# Reshaping a helical minibinder against ExoI

The starting design was an 89-residue minibinder with three helices, set against succinoglycan biosynthesis protein ExoI from Stappiaceae. The target sequence may represent just one domain of that protein.

Target: MSVRGVTRILIAAAMVAGTALPSSAAGRVRVVDGDTIHIGSEKYRLFGIDAPESGQKCIDIDLRTWDCGHAATESLKHIIGNRPPKCDNRGTDRYGRVLTECFMPGDHLSINERMVRDGAAWAYVRYSKKYVEAERKAKNERIGVWVAPNMPPWEWRKRKSK

Starting binder: EEERKYSPRRTMRLFELVQELEKLEKELKDAKDKKKFRKLLKRELKKFLDDKDGDDSEAERLLRFIKKLRKMIKGLRRFIRRVRRRRRR

Here is the predicted structure of the unmutated complex.
């Protein structure tokens, strides 16, 4: 009994056994902005992070403005791609969104942490210190919103709302 | 205490200055002049980001950076007016 023969048989058997793909019970994933996704009818808010607001602009390395709100949305779209994340339930905010930490299949690093680590969102320390280290690393690498002094979204909201 | 580590007023001021710089840069038509001006701006930002070992607080460093950018804006405005006078009509 050769290892190649057994491997070929197991691969073929695994392929046949694996062809019964589970029907997706989860709804379609829609990225709303850099910290909000919808899965079916459920609205999820990424816990412990705060992404630039829709319409928020930041300063780039050349001292020009850039649409960091749009960029954060695109970063989250890129992380998710076409695969559904697995999200936990950490409670509900006053707008009816599920506060969540989400993981892509096979990733041990959460989407929440990846957004902060990539400089696409702030660690929202008012609510959690969980992502402070990821933020520190993004700052030290001077990536994303850390390429220049930029206003966090909670301060941007204050000044835009007056 | 939050204001000492992070200054929203100064950060918004910086953002407004950067918007003004963007408008003025668009008025600068010579590609070599744009390149020189951008290089100067990037150098000043890098100095600000790299200067962590100074005795100054981050708030003081940000204020100095803002003052430097204001001077650069004034100089750029004077330069643009001079160039426009030579090319008038």
């Amino acid at each position: 009994m050769s290892v190649r023969g057994v491997t070929r048989i197991l691969i073929a058997a695994a392929m046949v056994a694996g062809t019964a793909l589970p029907s997706s019970a989860a709804g379609r994933v829609r990225v709303v902005d850099g910290d909000t996704i919808h899965i079916g009818s459920e609205k999820y808010r990424l816990f412990g992070i705060d992404a630039p607001e829709s319409g928020q602009k930041c300063i780039d390395i050349d001292l020009r403005t850039w649409d960091c709100g749009h960029a954060a949305t695109e970063s989250l779209k890129h992380i998710i791609g076409n695969r559904p994340p697995k999200c936990d339930n950490r409670g509900t905010d006053r707008y009816g969104r599920v506060l969540t930490e989400c993981f892509m299949p096979g990733d041990h690093l959460s989407i929440n942490e990846r957004m902060v680590r990539d400089g696409a969102a702030w660690a929202y320390v008012r609510y959690s210190k969980k992502y402070v280290e990821a933020e520190r690393k993004a700052k030290n690498e001077r990536i994303g919103v850390w390429v220049a002094p930029n206003m966090p979204p909670w301060e941007w909201r204050k000044r835009k709302s007056k | 205490e939050e204001e000492r580590k992070y200054s929203p007023r100064r950060t918004m001021r910086l953002f407004e200055l950067v918007q003004e710089l963007e408008k003025l840069e668009k008025e600068l038509k010579d590609a070599k002049d744009k390149k020189k001006f951008r290089k100067l701006l990037k150098r000043e930002l890098k100095k600000f980001l790299d200067d962590k070992d100074g005795d100054d607080s981050e708030a003081e460093r940000l204020l100095r950076f803002i003052k430097k950018l204001r001077k650069m804006i004034k100089g750029l405005r004077r330069f643009i007016r001079r160039v426009r006078r030579r090319r008038r009509r």

The binder's first helix lay across two neighbouring target surfaces: the stretch from Lys57 to Thr65, and the loop from Pro149 to Pro152 with the helix beyond it. Its second helix reached target Leu63, Arg142 and Ala148, and its third added contacts with target Leu63 and Pro149.

All structures and binding changes here came from computation, and none was measured. A script chose replacements in the binder, and each candidate was compared with the reference, the best design up to that point.

## Threonine 11 to leucine, phenylalanine 15 to methionine

Predicted affinity increased, and this candidate became the reference. Both positions lay on the first helix. Leu11 kept threonine's contacts with target Asn150 and Met151 and added Pro149, whose nonpolar ring plausibly suited it. Met15 stayed against target Cys58 and Ile59 but gave up phenylalanine's contacts with Lys57, Thr65 and Trp156. Neither replacement could be credited alone.

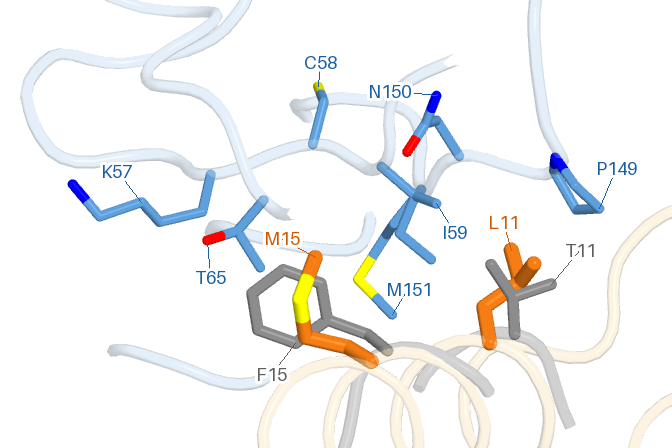
Phenylalanine 15 to methionine and threonine 11 to leucine near target Ile59 and Pro149, with old side chains gray, new ones orange and target residues blue. Throughout, dashed lines are the polar contacts of just the one model drawn; the text counts only contacts that most of the models share.

## Tyrosine 6 to asparagine, leucine 45 to histidine

The score was essentially unchanged, so the reference stood. On the second helix, His45 preserved leucine's packing against target Ile61, Leu63 and Ala148 and added hydrogen bonds to the backbone of Ile61 and Val147. Neither residue at loop position 6 held a steady contact, and binder Leu11 lost target Asn150. Extra hydrogen bonds did not guarantee a predicted gain.

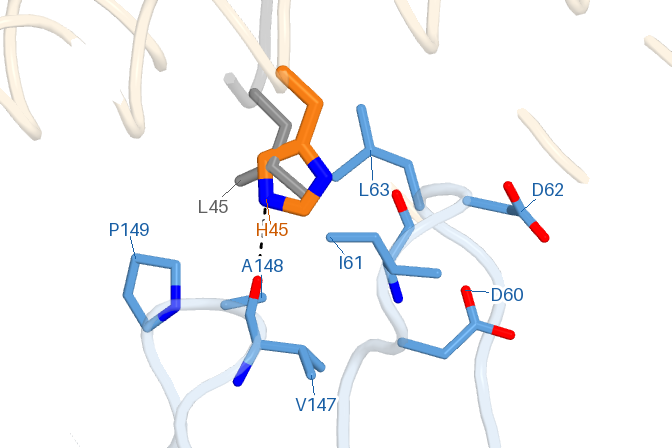
Leucine 45 to histidine beside target Ile61, Leu63 and Val147.

## Tyrosine 6 to methionine, arginine 9 to glutamate, valine 18 to tryptophan, leucine 41 to tryptophan

This candidate was far inferior by the score and could not be placed reliably on the target. Binder Val18 had nestled against target Ile59, Leu63 and Arg64, and binder Leu41 also rested on Leu63. Two tryptophans may have overcrowded that area, though there was no trustworthy structure to check.

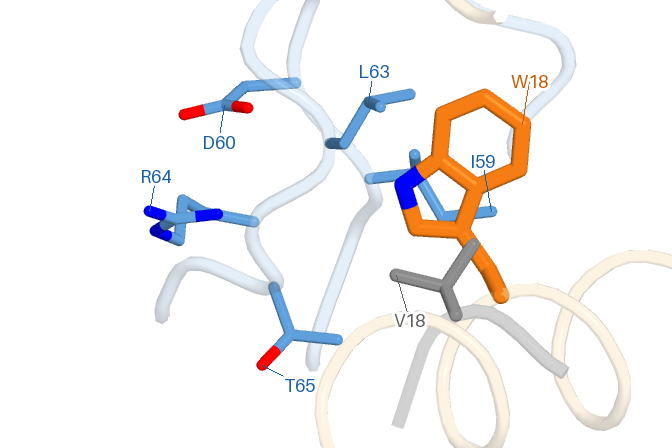
Valine 18 to tryptophan near target Ile59, Leu63 and Arg64.

## Leucine 11 to alanine, leucine 14 to phenylalanine, methionine 15 to leucine, leucine 41 to phenylalanine

A large predicted loss followed. Ala11 reached only target Met151, leaving Pro149 and Asn150, and Leu15 traded target Cys58 for Trp156. Phe14 added target Leu63, which Phe41 still touched, but binder Phe65 lost its contact there. The new rings may have displaced it while alanine left the target's loop poorly covered.

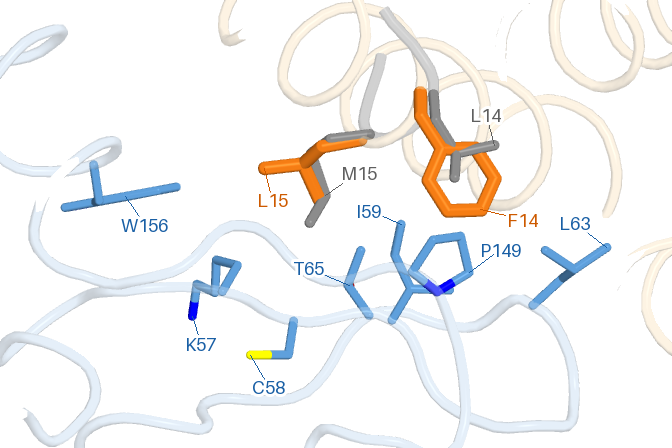
Methionine 15 to leucine and leucine 14 to phenylalanine around target Ile59, Leu63 and Trp156.

## Arginine 38 to histidine, leucine 49 to asparagine

Predicted affinity held about level, and the reference stayed. On the second helix, His38 removed a like-charge pairing with target Arg64 while touching both it and Asp62. Asn49 kept the packing and backbone hydrogen bond with target Arg142 and also bonded to the backbone of Val147. These favourable-looking contacts did not explain the flat result.

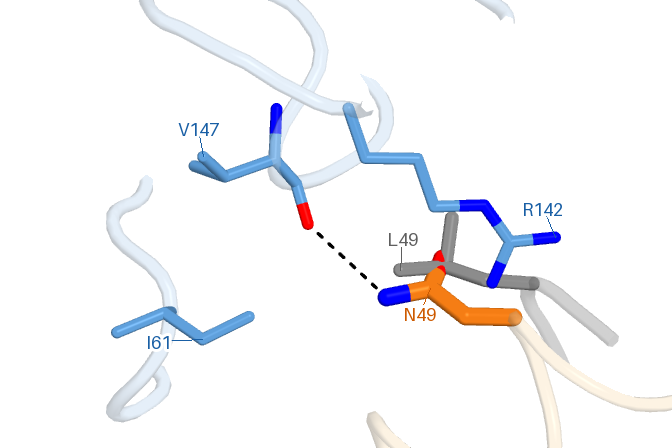
Leucine 49 to asparagine beside target Arg142 and Val147.

## Tyrosine 6 to methionine, methionine 15 to leucine, phenylalanine 48 to methionine, leucine 69 to arginine

The modelled interface deteriorated. Met6 found target Pro149, but Met48 lost the contact that phenylalanine's ring had made with it. Leu15 again swapped target Cys58 for Trp156, and Arg69 made no lasting contact. Binder Leu45 also came away from target Ile61 and Ala148, suggesting that the second helix had loosened.

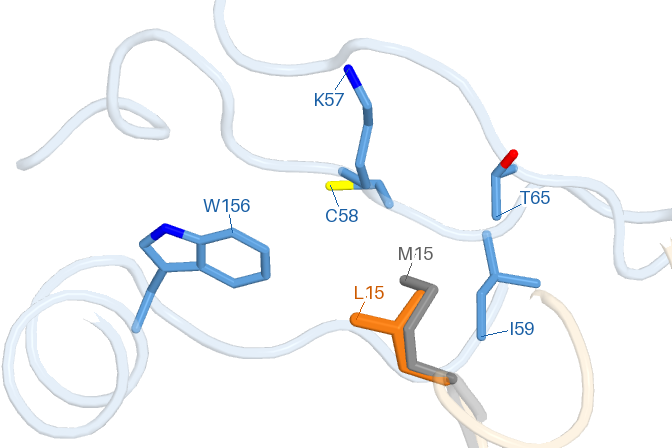
Methionine 15 to leucine near target Cys58, Ile59 and Trp156.

## Lysine 5 to tyrosine, arginine 9 to glutamate, leucine 45 to histidine, methionine 72 to valine

This candidate was superior by the score and became the reference, carrying all four replacements forward. Where lysine had made no steady contact, Tyr5 settled against target Trp122, Trp146 and Trp154 and hydrogen-bonded to Glu135. That setting suited an aromatic ring with a polar tip. Glu9 formed a salt bridge with target Arg159, which the like-charged arginine had only grazed.

His45 again bonded to the backbone of target Ile61 and Val147, while position 72 remained off the interface. Since His45 had appeared earlier without a predicted gain, Tyr5 and Glu9 were the likelier contributors, although neither was tested alone.

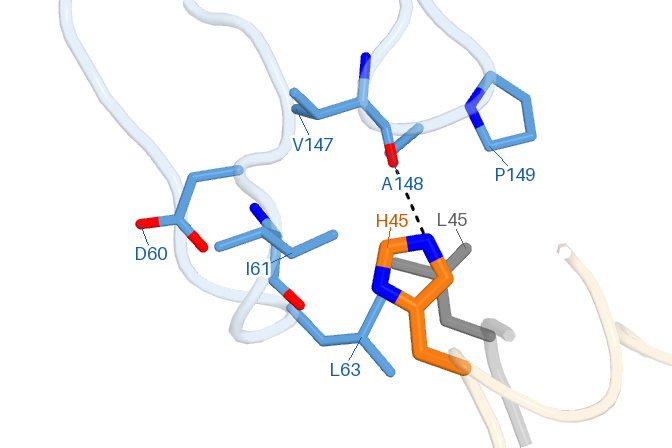
Leucine 45 to histidine among target Ile61, Leu63, Val147 and Ala148.

## Lysine 29 to proline, leucine 63 to glutamate

The score hardly moved, and neither replacement was kept. Binder position 29 lay in a loop and binder position 63 on the third helix. Neither engaged the target before or after, consistent with the lack of effect.

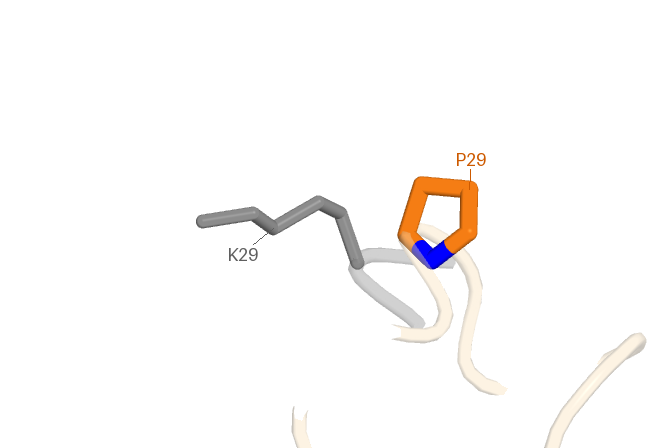
Lysine 29 to proline, with no target residue close enough to draw.

## Valine 18 to aspartate, arginine 38 to isoleucine

Predicted affinity decreased sharply, and no dependable binding arrangement emerged. Aspartate put a charge where valine had met target Ile59, Leu63 and Arg64, a largely nonpolar spot where burying it would probably be costly. Isoleucine also lacked the polar group with which arginine could bond to the backbone of target Asp62.

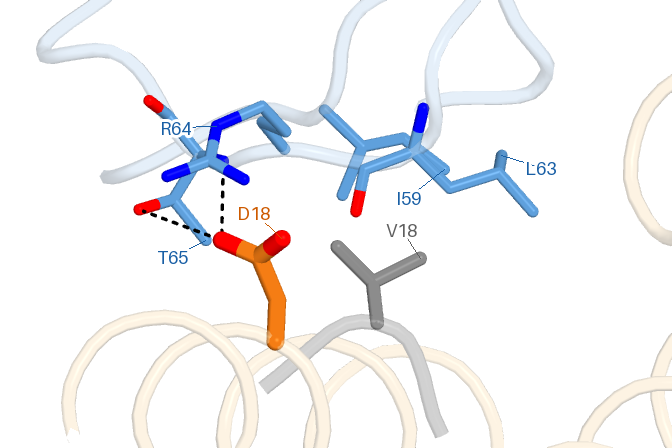
Valine 18 to aspartate near target Ile59, Leu63 and Arg64.

## Leucine 11 to phenylalanine, leucine 14 to glutamate, glutamate 25 to glutamine, leucine 49 to tyrosine

The modelled interface deteriorated severely. Glu14 lost target Pro149 and left a charge against Ile59, while neutral Gln25 gave up the salt bridge with target Arg64. Phe11 added target Ile59, and Tyr49 moved from target Arg142 to Ile61, Ala148 and Pro149. Those additions apparently could not compensate, especially as binder Tyr5 also lost target Trp122 and Glu135.

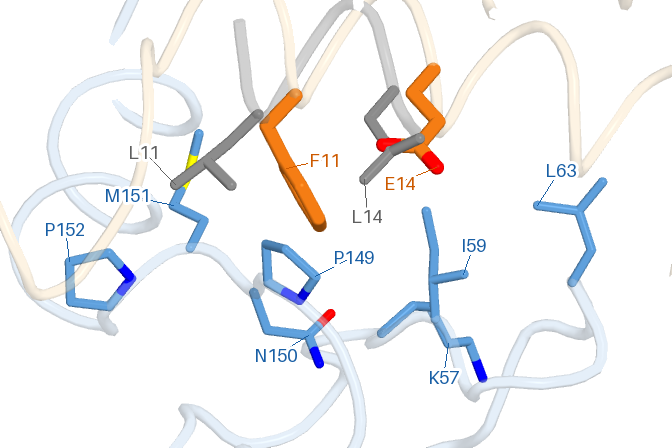
Leucine 11 to phenylalanine and leucine 14 to glutamate around target Ile59, Pro149 and Met151.

## Lysine 23 to arginine, alanine 31 to proline

There was no clear predicted gain or loss, so the reference remained. These positions, on the first and second helices, had no steady contact with the target in either version.

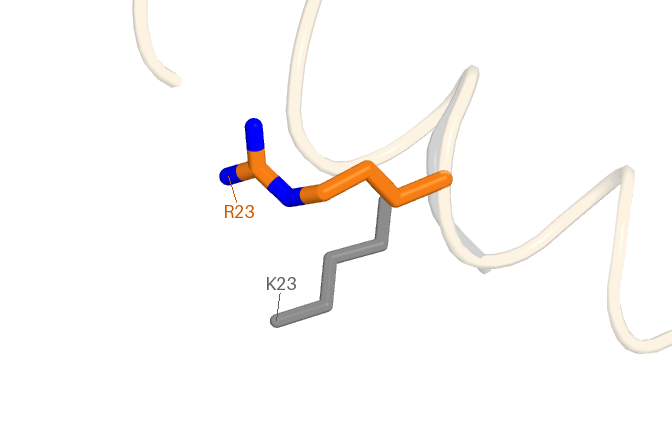
Lysine 23 to arginine, with no target residue near enough to be shown.

## Tyrosine 6 to tryptophan, histidine 45 to tryptophan, leucine 62 to isoleucine, leucine 69 to tyrosine

The candidate was inferior by the score. Trp45 spread over more of the target, including Ile59 and Pro149, but exchanged histidine's hydrogen bonds for one to the backbone of Asp60. Binder Ile62 lost target Pro149, Trp6 only brushed it, and Tyr69 found no steady partner. Broader contact at one position may have come at the expense of its neighbours.

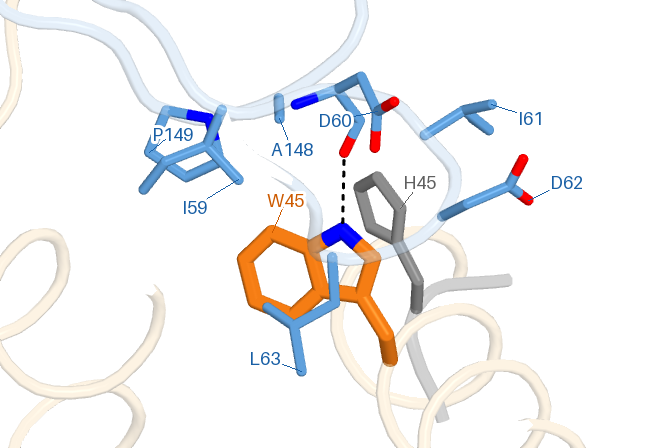
Histidine 45 to tryptophan among target Asp60, Ile61, Leu63 and Pro149.

## Leucine 14 to isoleucine, leucine 41 to threonine, histidine 45 to valine, phenylalanine 48 to aspartate

Predicted affinity decreased. Ile14 lost target Ile59, Thr41 scarcely reached target Leu63, and Asp48 left target Pro149. Val45 kept only target Leu63 and had no side-chain hydrogen bonds to offer. Together, these shorter or differently branched side chains probably underfilled the interface, despite new contacts from binder Leu21 and Phe65.

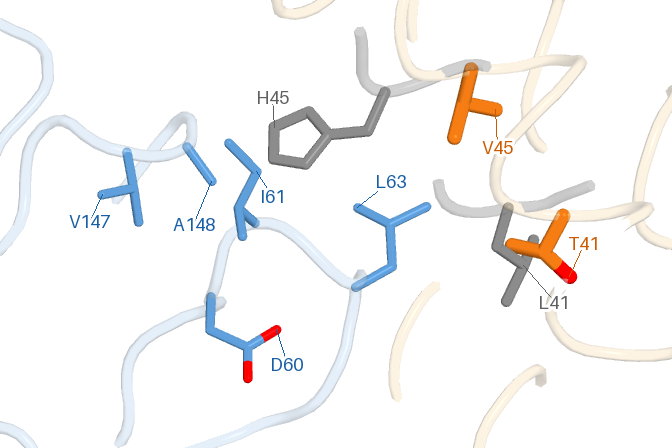
Histidine 45 to valine and leucine 41 to threonine near target Ile61, Leu63 and Ala148.

## Tyrosine 5 to phenylalanine, leucine 11 to threonine, glutamine 19 to serine, arginine 38 to asparagine

The result was a predicted loss. Phe5 stayed among the target's tryptophans but, lacking a hydroxyl, lost the bond to Glu135. Thr11 gave up target Pro149. Asn38 hydrogen-bonded to target Arg64 in place of the Asp62 backbone, and position 19 remained marginal. The pattern fitted a role for tyrosine's hydroxyl and leucine's reach without separating them.

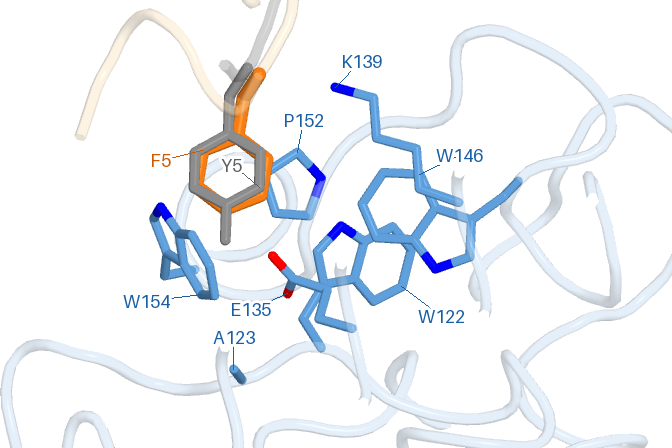
Tyrosine 5 to phenylalanine beside target Trp122, Glu135, Trp146 and Trp154.

## Arginine 4 to asparagine, leucine 49 to asparagine, phenylalanine 65 to glutamine, leucine 69 to phenylalanine

This candidate was markedly inferior by the score. On the third helix, Gln65 lost target Leu63, although Phe69 now touched it. Asn49 left target Arg142, binder His45 lost target Val147 and Ala148, and position 4 stayed peripheral. Asn49 had kept its contacts in an earlier candidate, so losing the ring at position 65 may have helped unsettle this region.

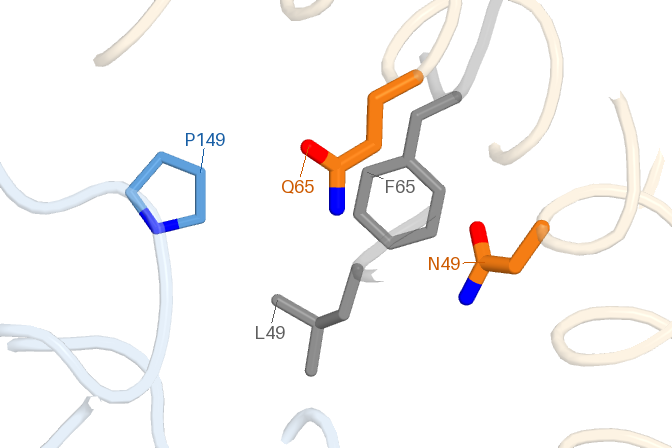
Leucine 49 to asparagine and phenylalanine 65 to glutamine with target Pro149, the old binder overlaid on the new pose.

## Methionine 15 to proline, phenylalanine 48 to isoleucine

The predicted loss was large, and the binder's placement became uncertain. Met15 had rested on target Cys58, Ile59 and Thr65, and Phe48 on target Pro149. Proline lacks the backbone hydrogen that a helix needs, so it may have distorted the first helix, though isoleucine's share was unknown.

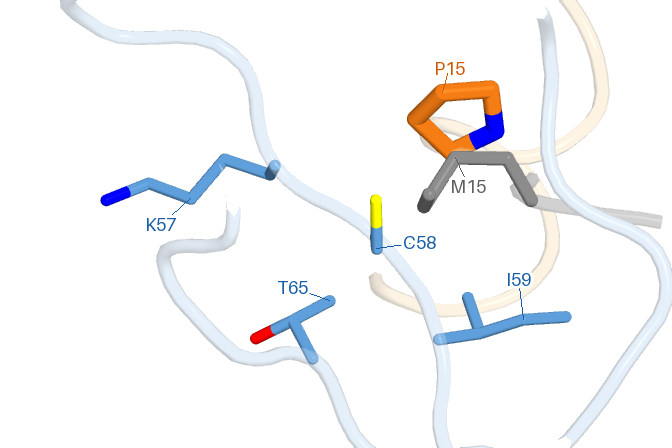
Methionine 15 to proline near target Cys58, Ile59 and Thr65.

## Leucine 14 to isoleucine, lysine 42 to arginine, histidine 45 to methionine, leucine 49 to tyrosine

Predicted affinity fell. Arg42 gained a salt bridge with target Asp62, and Tyr49 bonded to the backbone of target Trp146 and Ala148. However, Ile14 only skimmed target Ile59 and Pro149, and Met45, though it reached Pro149, lacked histidine's hydrogen bonds. The new polar contacts apparently did not offset these losses.

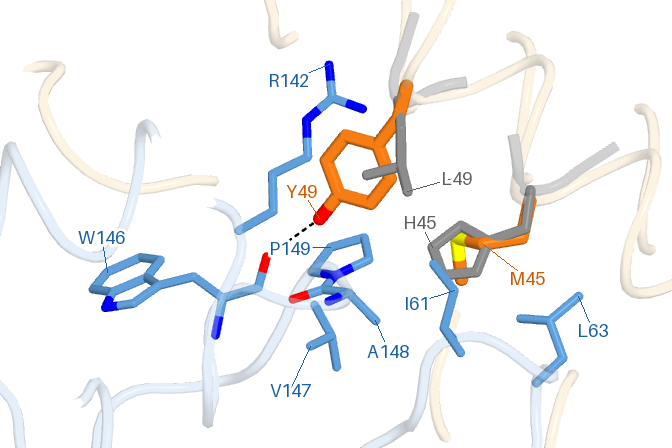
Histidine 45 to methionine and leucine 49 to tyrosine near target Arg142, Trp146 and Ala148.

## Methionine 12 to leucine, leucine 14 to lysine, arginine 38 to glutamate, leucine 62 to phenylalanine

The modelled interface deteriorated here too. Leu12 lost target Arg159 and hardly met Met151, while Lys14 and Phe62 both lost target Pro149. Glu38 turned a like-charge pairing with target Arg64 into a salt bridge, but binder Val18 and Glu22 stopped packing against that arginine. The lost packing probably outweighed the better charge match.

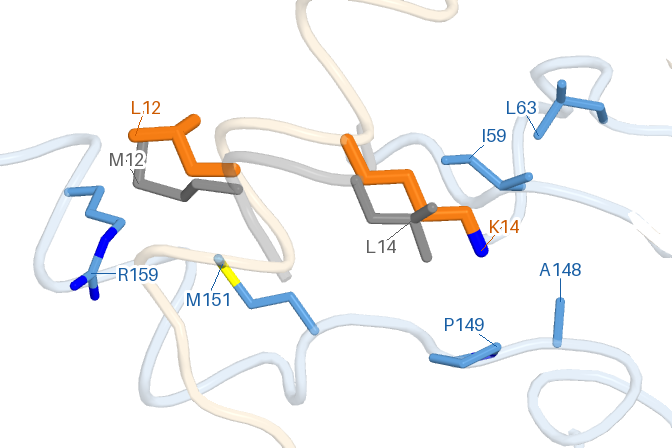
Leucine 14 to lysine and methionine 12 to leucine near target Ile59, Pro149, Met151 and Arg159.

## What the predictions favor

The best design came from the seventh candidate. It carried Tyr5, Glu9, Leu11, Met15, His45 and Val72, was superior to the start by the score, and had a confidently modelled interface.

Final binder: EEERYYSPERLMRLMELVQELEKLEKELKDAKDKKKFRKLLKREHKKFLDDKDGDDSEAERLLRFIKKLRKVIKGLRRFIRRVRRRRRR

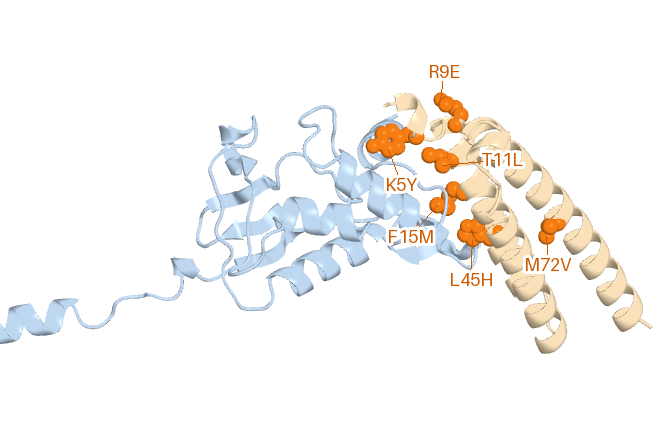
The whole final complex, with the target pale blue, the binder pale orange and side chains that differ from the start as orange spheres.

Because replacements came in groups, these preferences are inferences. The predictions favor a nonpolar core over target Ile59, Leu63 and Pro149. On the binder's first helix, that means leucine at 11 and 14, methionine at 12 and 15, and a compact valine at 18. Binder Leu41, Phe48, Leu62 and Phe65 complete the cover.

Around that core, they favor binder Tyr5 against the target's tryptophans and Glu135, Glu9 facing target Arg159, Glu22 bonding to target Thr65, and Glu25 facing target Arg64. Histidine at binder position 45 combines packing with hydrogen bonds to the target's backbone, though it showed no clear advantage over leucine.

The predictions argue against charges at binder positions 14, 18 and 48, proline within the first helix, and either shrinking the core side chains or crowding them with larger rings. They also discourage adding a salt bridge or hydrogen bond at the cost of close packing around target Ile59, Leu63 and Pro149.